# Side-chain changes in a minibinder against a Clostridium protein

The target is the Clostridium protein annotated as dinitrogenase iron-molybdenum cofactor.

Target sequence: MNYKVAFVSNDGKNVNENFETSRKLFIFEIKENIAEYLETRESSLCFEERGHNEKHMKTLLNLISDCKAIFVKNIGYMSLVFLKFNGIKAFETDYSISDVIEGILSSAFEI

Starting binder: NADDEPVTDEELSEMFRLFSSMSPEYRKRADQILKEYFGRDDEGLQRGFRRALRALKELQKEQEEEERRQ

The predicted pose of the binder on its target:
Amino acid sequence: MNYKVAFVSNDGKNVNENFETSRKLFIFEIKENIAEYLETRESSLCFEERGHNEKHMKTLLNLISDCKAIFVKNIGYMSLVFLKFNGIKAFETDYSISDVIEGILSSAFEI
Amino acid sequence: NADDEPVTDEELSEMFRLFSSMSPEYRKRADQILKEYFGRDDEGLQRGFRRALRALKELQKEQEEEERRQ
């Protein structure tokens, strides 16, 4: 069964960005024992001034609506609730993307 | 019991708009309230939602009162 996961990162190596102010989302597809990079999605949101309104949240949601999970450095609890009601699990971590993927493939995360 | 009924999209949007209307200081307090009600499983999230929403409404009233005094 294939599914997608998203990583919020500014360097493509580490999970190091906040969800609400994210700019780049690195998308991977998970198949049994294989993870494949699919694409980088970019957000054009202006977060410093308006990162707390529903339009910004829905824009971010649309960028990851096909994902089962997202990995972020940190996320506000209201955002986490919003994602949960929309079927997306959020995990806070400061691991590298490679380490998180290894954890996903070894079932260390319940996705 | 109203808390047992499924949370609607309108209610979720209302909570988000309420949260978004708060200052950064009050949003930190709102996060703590939400964690208190939602820090468990998905079923707890559904059942605690309306209590959390009422608590956020009270928090917003406090913010409005404080702003009037300033």

All structures and binding outcomes here are computer predictions, not measurements.

## Round 1: p.Ser13Glu/p.Arg27His/p.Asp31Ser

In the binder, Ser13 hydrogen-bonds to target Glu54, Asp31 grazes target Tyr77 and Met78, and Arg27 has no steady contact. Changing all three loosens the predicted grip. Glu13 forms a salt bridge with target Lys58 but sits near the like-charged Glu54, and repulsion may outweigh the gain.

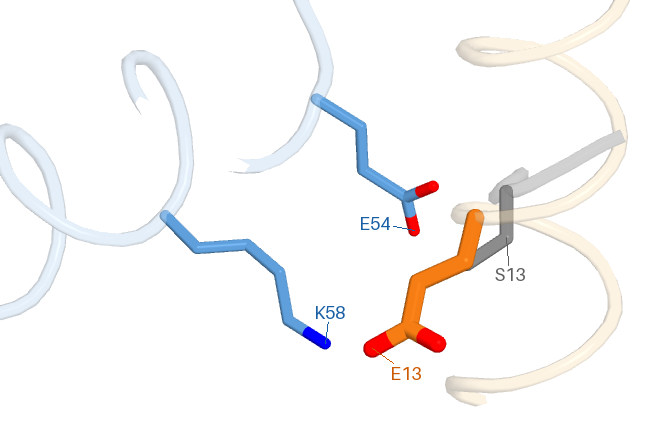
The p.Ser13Glu change beside target Glu54 and Lys58, with the old side chain gray, the new one orange and target residues blue. Only one of the repeated predictions is pictured each time, with dashes for its possible hydrogen bonds; the text counts only contacts that most of the models share.

## Round 2: p.Leu12Ile/p.Glu62Arg

Binder Leu12 rests against target Phe82 and Phe85, while Glu62 has no lasting contact. With these changes, the modelled complex seems far more loosely bound. No reliable pose emerges, so contacts cannot explain the loss.

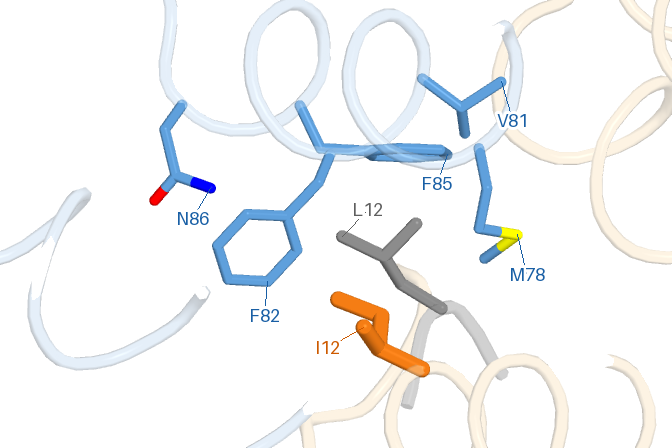
The p.Leu12Ile change near target Val81, Phe82 and Phe85.

## Round 3: p.Phe19Tyr/p.Phe38Leu

Binder Phe19 touches target Met78. Phe38 lies against target Tyr77 and Val81, with a backbone hydrogen bond to Tyr77. The variant is predicted to be an improved binder and becomes the parent sequence. Tyr19 keeps Met78, Leu38 keeps only Val81, and binder Phe16 reaches target His52. A smaller loop residue may let the binder settle better, though either change could be responsible.

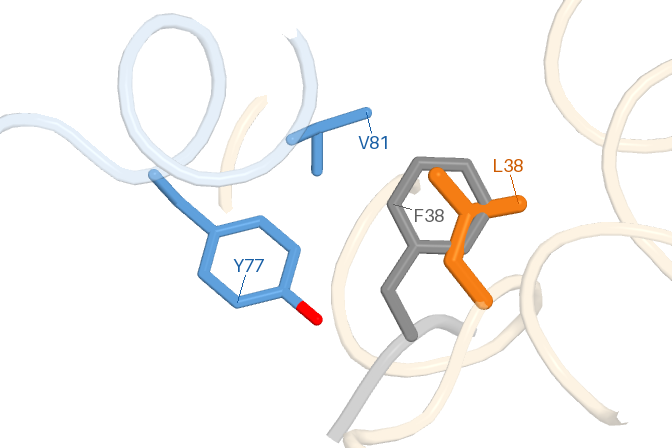
The p.Phe38Leu change beside target Tyr77 and Val81.

## Round 4: p.Leu12Tyr/p.Leu45Phe

Binder Leu12 contacts target Phe82 and Phe85, and Leu45 contacts target Val81, Lys84 and Phe85. The changes seem to hurt predicted binding. Tyr12 trades Phe82 for Val81, Phe45 loses Phe85, and the binder's first helix loses links to target His52 and Glu54. The bulkier rings may nudge the binder out of place.

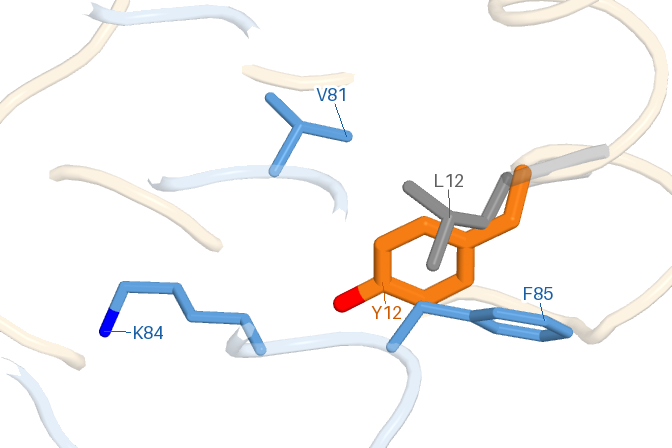
The p.Leu12Tyr change near target Val81, Lys84 and Phe85, with the old binder laid onto the new pose.

## Round 5: p.Tyr19Ser/p.Arg27Tyr/p.Lys35Ile

Binder Tyr19, Arg27 and Lys35 touch target Met78, His52 and Tyr77, respectively. Replacing them weakens the computed grip. Ile35 retains Tyr77, but Ser19 only brushes Met78 and Tyr27 lets go of His52. Together these losses may cost useful packing.

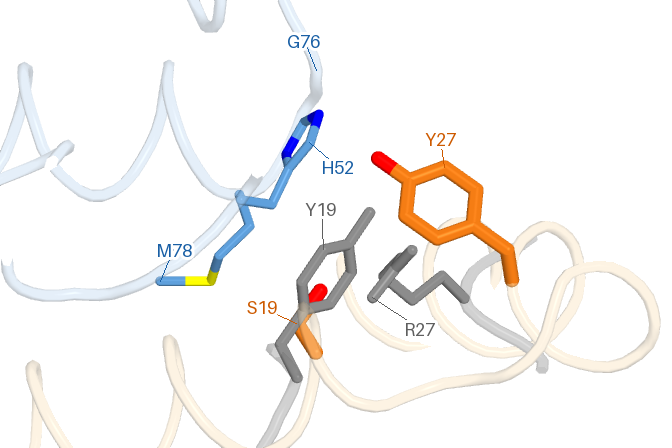
The p.Tyr19Ser/p.Arg27Tyr changes near target His52 and Met78.

## Round 6: p.Tyr19Val/p.Lys35Val

Binder Tyr19 again starts against target Met78, and Lys35 against target Tyr77. The modelled complex seems about as tightly bound, and the parent sequence stays. Val19 hardly reaches Met78, while Val35 keeps Tyr77. New hydrogen bonds to target Lys58 and Lys84 may offset a lost one to His52. Neither original side chain appears essential.

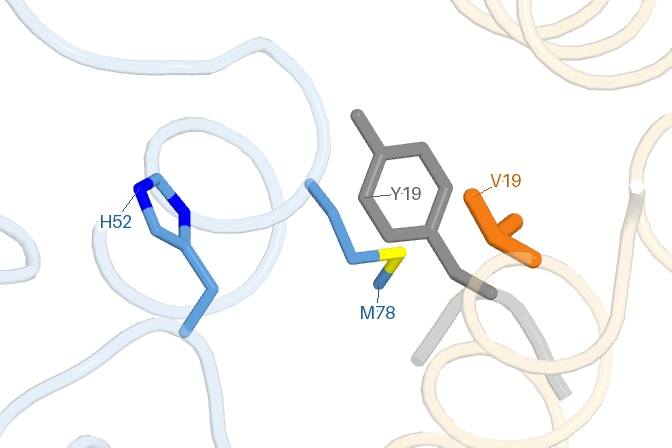
The p.Tyr19Val change near target His52 and Met78.

## Round 7: p.Met15His/p.Gln46Ile

Binder Met15 leans on target Met78, and Gln46 skims target Phe85. This variant is predicted to be a severely compromised binder. A polar histidine may suit Met78 poorly, but without a trustworthy pose that remains a guess.

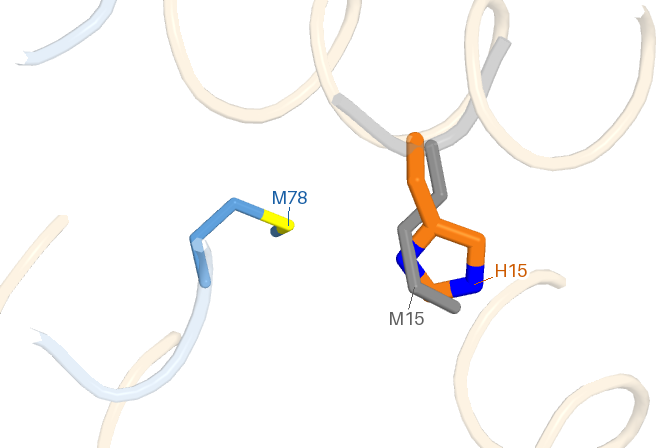
The p.Met15His change beside target Met78.

## Round 8: p.Leu12Val/p.Leu34Val/p.Leu45Ile

Binder Leu12 meets target Phe82 and Phe85, Leu34 meets Tyr77 and Met78, and Leu45 meets Val81, Lys84 and Phe85. The changes seem to hurt predicted binding badly. Most of these contacts survive, but Ile45 loses Val81, and the binder's first helix loses contacts with target His52 and Asn53 and a hydrogen bond to Glu54. Side chains branching next to the backbone may fit these helices less well than leucine.

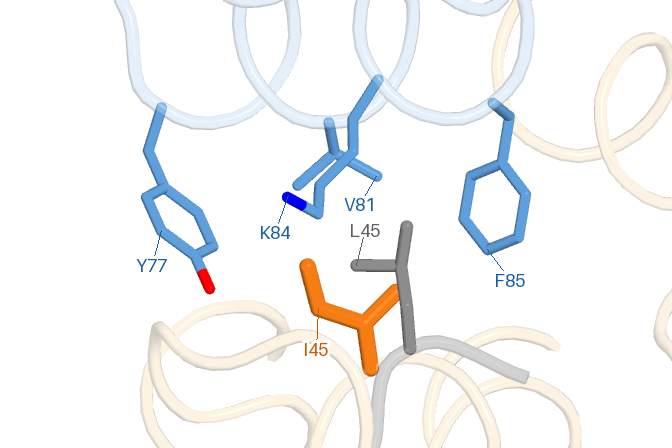
The p.Leu45Ile change near target Val81, Lys84 and Phe85.

## Round 9: p.Arg40Glu/p.Leu45Pro

Binder Arg40 grazes target Lys84, while Leu45 covers target Val81, Lys84 and Phe85. Altering both tightens the predicted grip, giving a new parent sequence. Contacts do not explain this: Glu40 has no steady partner, Pro45 only skims Lys84 and Phe85, and contacts with target His52 fade. Removing a positive charge near Lys84 may help, as may proline's rigidity near the start of the binder's third helix.

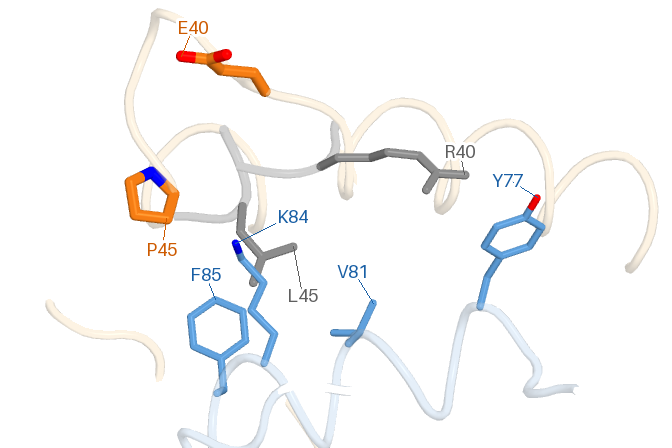
The p.Arg40Glu/p.Leu45Pro changes near target Tyr77, Val81, Lys84 and Phe85.

## Round 10: p.Asp31Ser/p.Phe49Ile

Binder Asp31 touches target Tyr77, and Phe49 touches target Phe85. With these changes, the modelled complex seems much more loosely bound. Ile49 still meets Phe85, but Ser31 scarcely reaches Tyr77, and binder Leu34 loses target Met78. Losing aromatic packing may matter, although p.Asp31Ser also featured in round 1's decline.

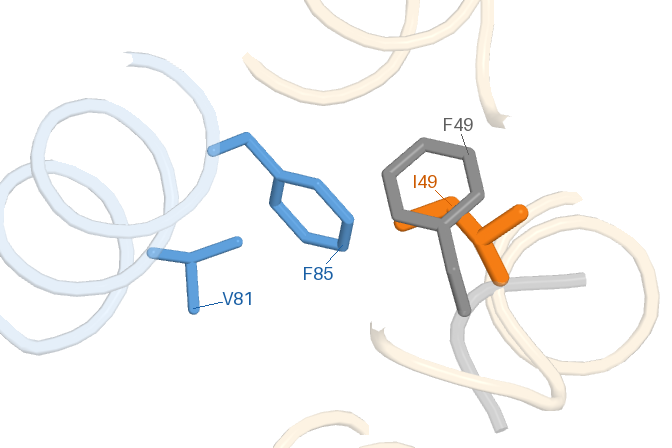
The p.Phe49Ile change near target Val81 and Phe85.

## Round 11: p.Glu5Arg/p.Gly39Pro/p.Arg51Gln

In the parent sequence, Glu5, Gly39 and Arg51 have no steady target contacts. The variant is predicted to be a better binder, and all three changes carry forward. Arg5 and Gln51 remain unengaged, and Pro39 just brushes target Tyr77 and Lys84. However, binder Leu38 and Glu40 gain backbone hydrogen bonds to Tyr77, suggesting that proline holds their loop in a useful shape.

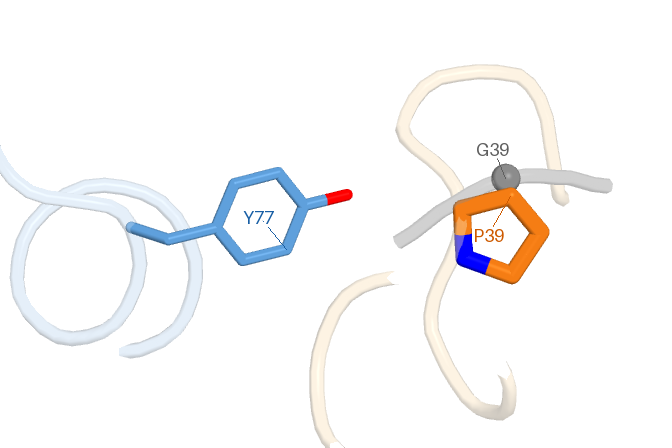
The p.Gly39Pro change beside target Tyr77.

## Round 12: p.Leu34Ala/p.Pro39Gly

Binder Leu34 sits against target Tyr77 and Met78, while Pro39 lightly touches Tyr77 and Lys84. The changes seem to hurt predicted binding greatly. Ala34 keeps its partners and Gly39 makes a backbone hydrogen bond to Tyr77, but the pose shifts, and binder Phe16 loses target Asn53 and Met78. A smaller side chain and a floppier loop may both unseat the binder.

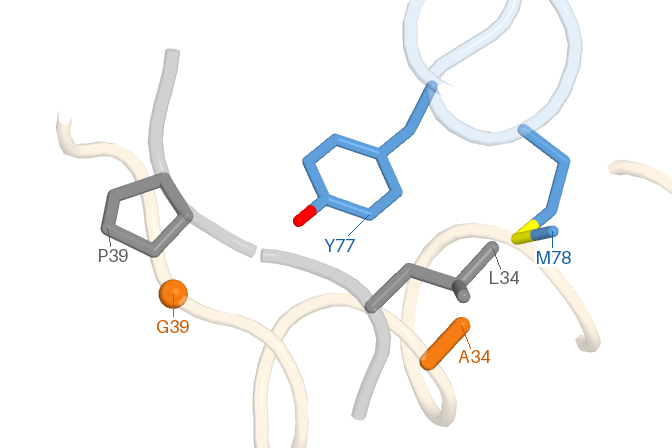
The p.Leu34Ala/p.Pro39Gly changes near target Tyr77 and Met78.

## Round 13: p.Ser13Trp/p.Leu38Glu/p.Glu40Met

Binder Ser13 hydrogen-bonds to target Glu54. Leu38 touches target Val81 and Phe85, Glu40 touches Tyr77 and Leu80, and the backbones of both bond to Tyr77. Replacing all three sharply loosens the predicted grip. Trp13 and Met40 spread over more of the target, but those hydrogen bonds vanish and Glu38 disengages. Charge probably suits the hydrophobic Val81 and Phe85 poorly.

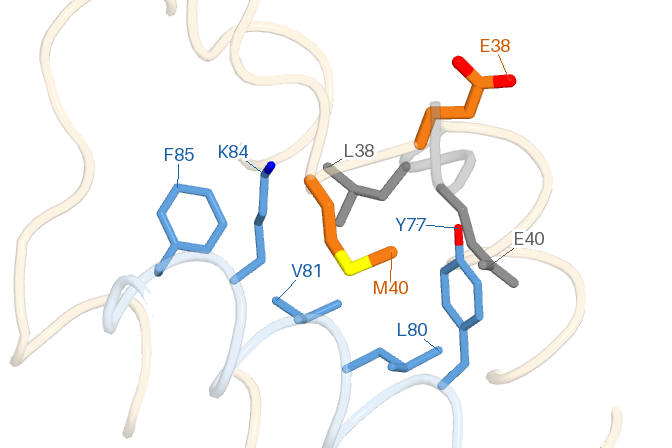
The p.Leu38Glu/p.Glu40Met changes near target Tyr77, Leu80, Val81, Lys84 and Phe85, with the old binder laid onto the new pose.

## Round 14: p.Phe16Met/p.Pro45Met

Binder Phe16 nestles among target His52, Asn53, Glu54, Met57, Met78 and Phe82, while Pro45 touches Lys84 and Phe85. The modelled complex seems more loosely bound after these changes. Met16 loses His52 and Asn53. Met45 adds target Val81, but binder Glu40 loses its backbone bond to target Tyr77. Flexible methionines may define the fit less well than rigid rings.

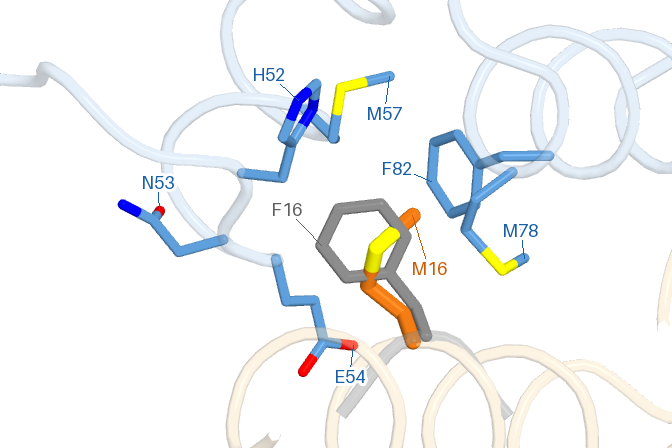
The p.Phe16Met change among target His52, Asn53, Glu54, Met57, Met78 and Phe82.

## Round 15: p.Phe16Tyr/p.Gln46Leu

Binder Phe16 occupies the same pocket, and Gln46 grazes target Phe85. This variant is predicted to be a weaker binder. Leu46 meets Phe85 more fully, but Tyr16 loses target His52, and binder Glu40 no longer lies against target Tyr77. The pocket may have little room for an added hydroxyl.

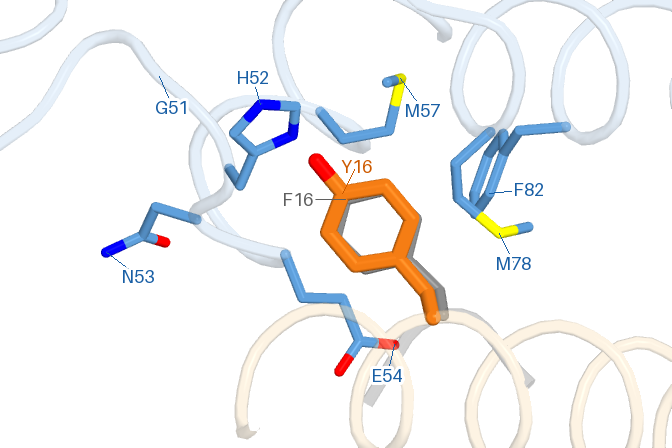
The p.Phe16Tyr change among target His52, Asn53, Glu54, Met57, Met78 and Phe82.

## Round 16: p.Arg5Ala/p.Pro39Ser

Binder Arg5 has no steady contact, and Pro39 skims target Tyr77 and Lys84. The changes seem to hurt predicted binding. Neither new residue engages the target, and binder Leu38 and Glu40 lose the backbone bonds to Tyr77 gained in round 11. This supports a loop-shaping role for proline, although position 5 changes in both rounds.

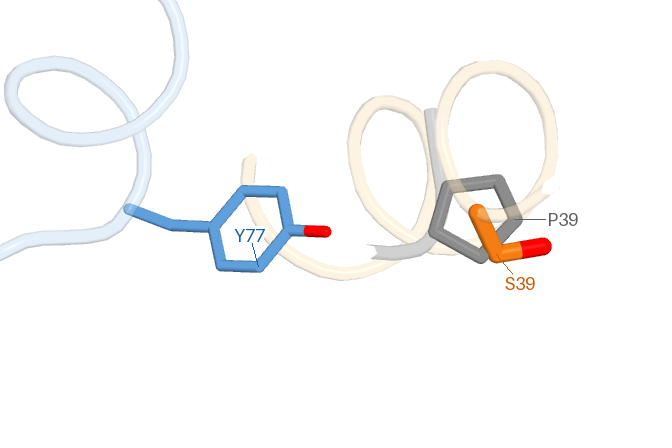
The p.Pro39Ser change beside target Tyr77.

## The resulting design

The best design comes from round 11 and carries p.Glu5Arg/p.Phe19Tyr/p.Phe38Leu/p.Gly39Pro/p.Arg40Glu/p.Leu45Pro/p.Arg51Gln. It is predicted to bind far better than the starting binder, with a confidently modelled interface.

Final binder: NADDRPVTDEELSEMFRLYSSMSPEYRKRADQILKEYLPEDDEGPQRGFRQALRALKELQKEQEEEERRQ

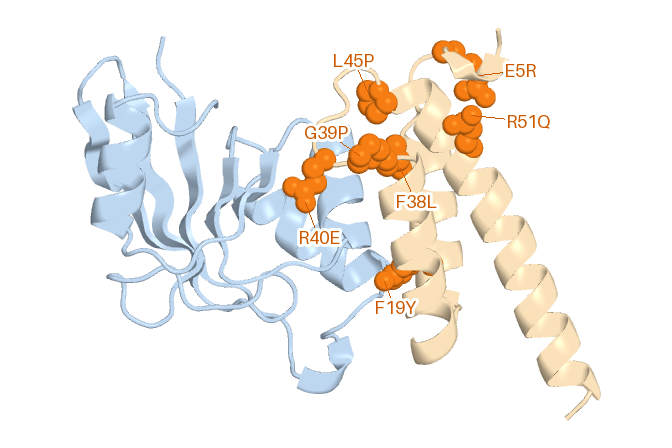
The final complex, with the target pale blue, the binder pale orange and side chains that differ from the start as orange spheres.

## What this target wants

The predictions favor hydrophobic cover for the target helix bearing Tyr77, Met78, Val81, Phe82 and Phe85, supplied by binder Leu12, Met15, Leu34, Leu38 and Phe49. They favor phenylalanine at binder position 16, spanning target His52 to Phe82, with a small polar Ser13 and a positive Arg17 facing target Glu54. They also favor proline at binder positions 39 and 45, around a loop whose backbone bonds to target Tyr77 and Lys84. Binder positions 19 and 35 appear more forgiving, tolerating valine together.

Because the changes come in groups, individual effects remain inferences. Still, the predictions argue against negative charge beside target Glu54 or Val81, against shortening or reshaping binder Leu12 and Leu34, and against adding bulk at the expense of hydrogen bonds.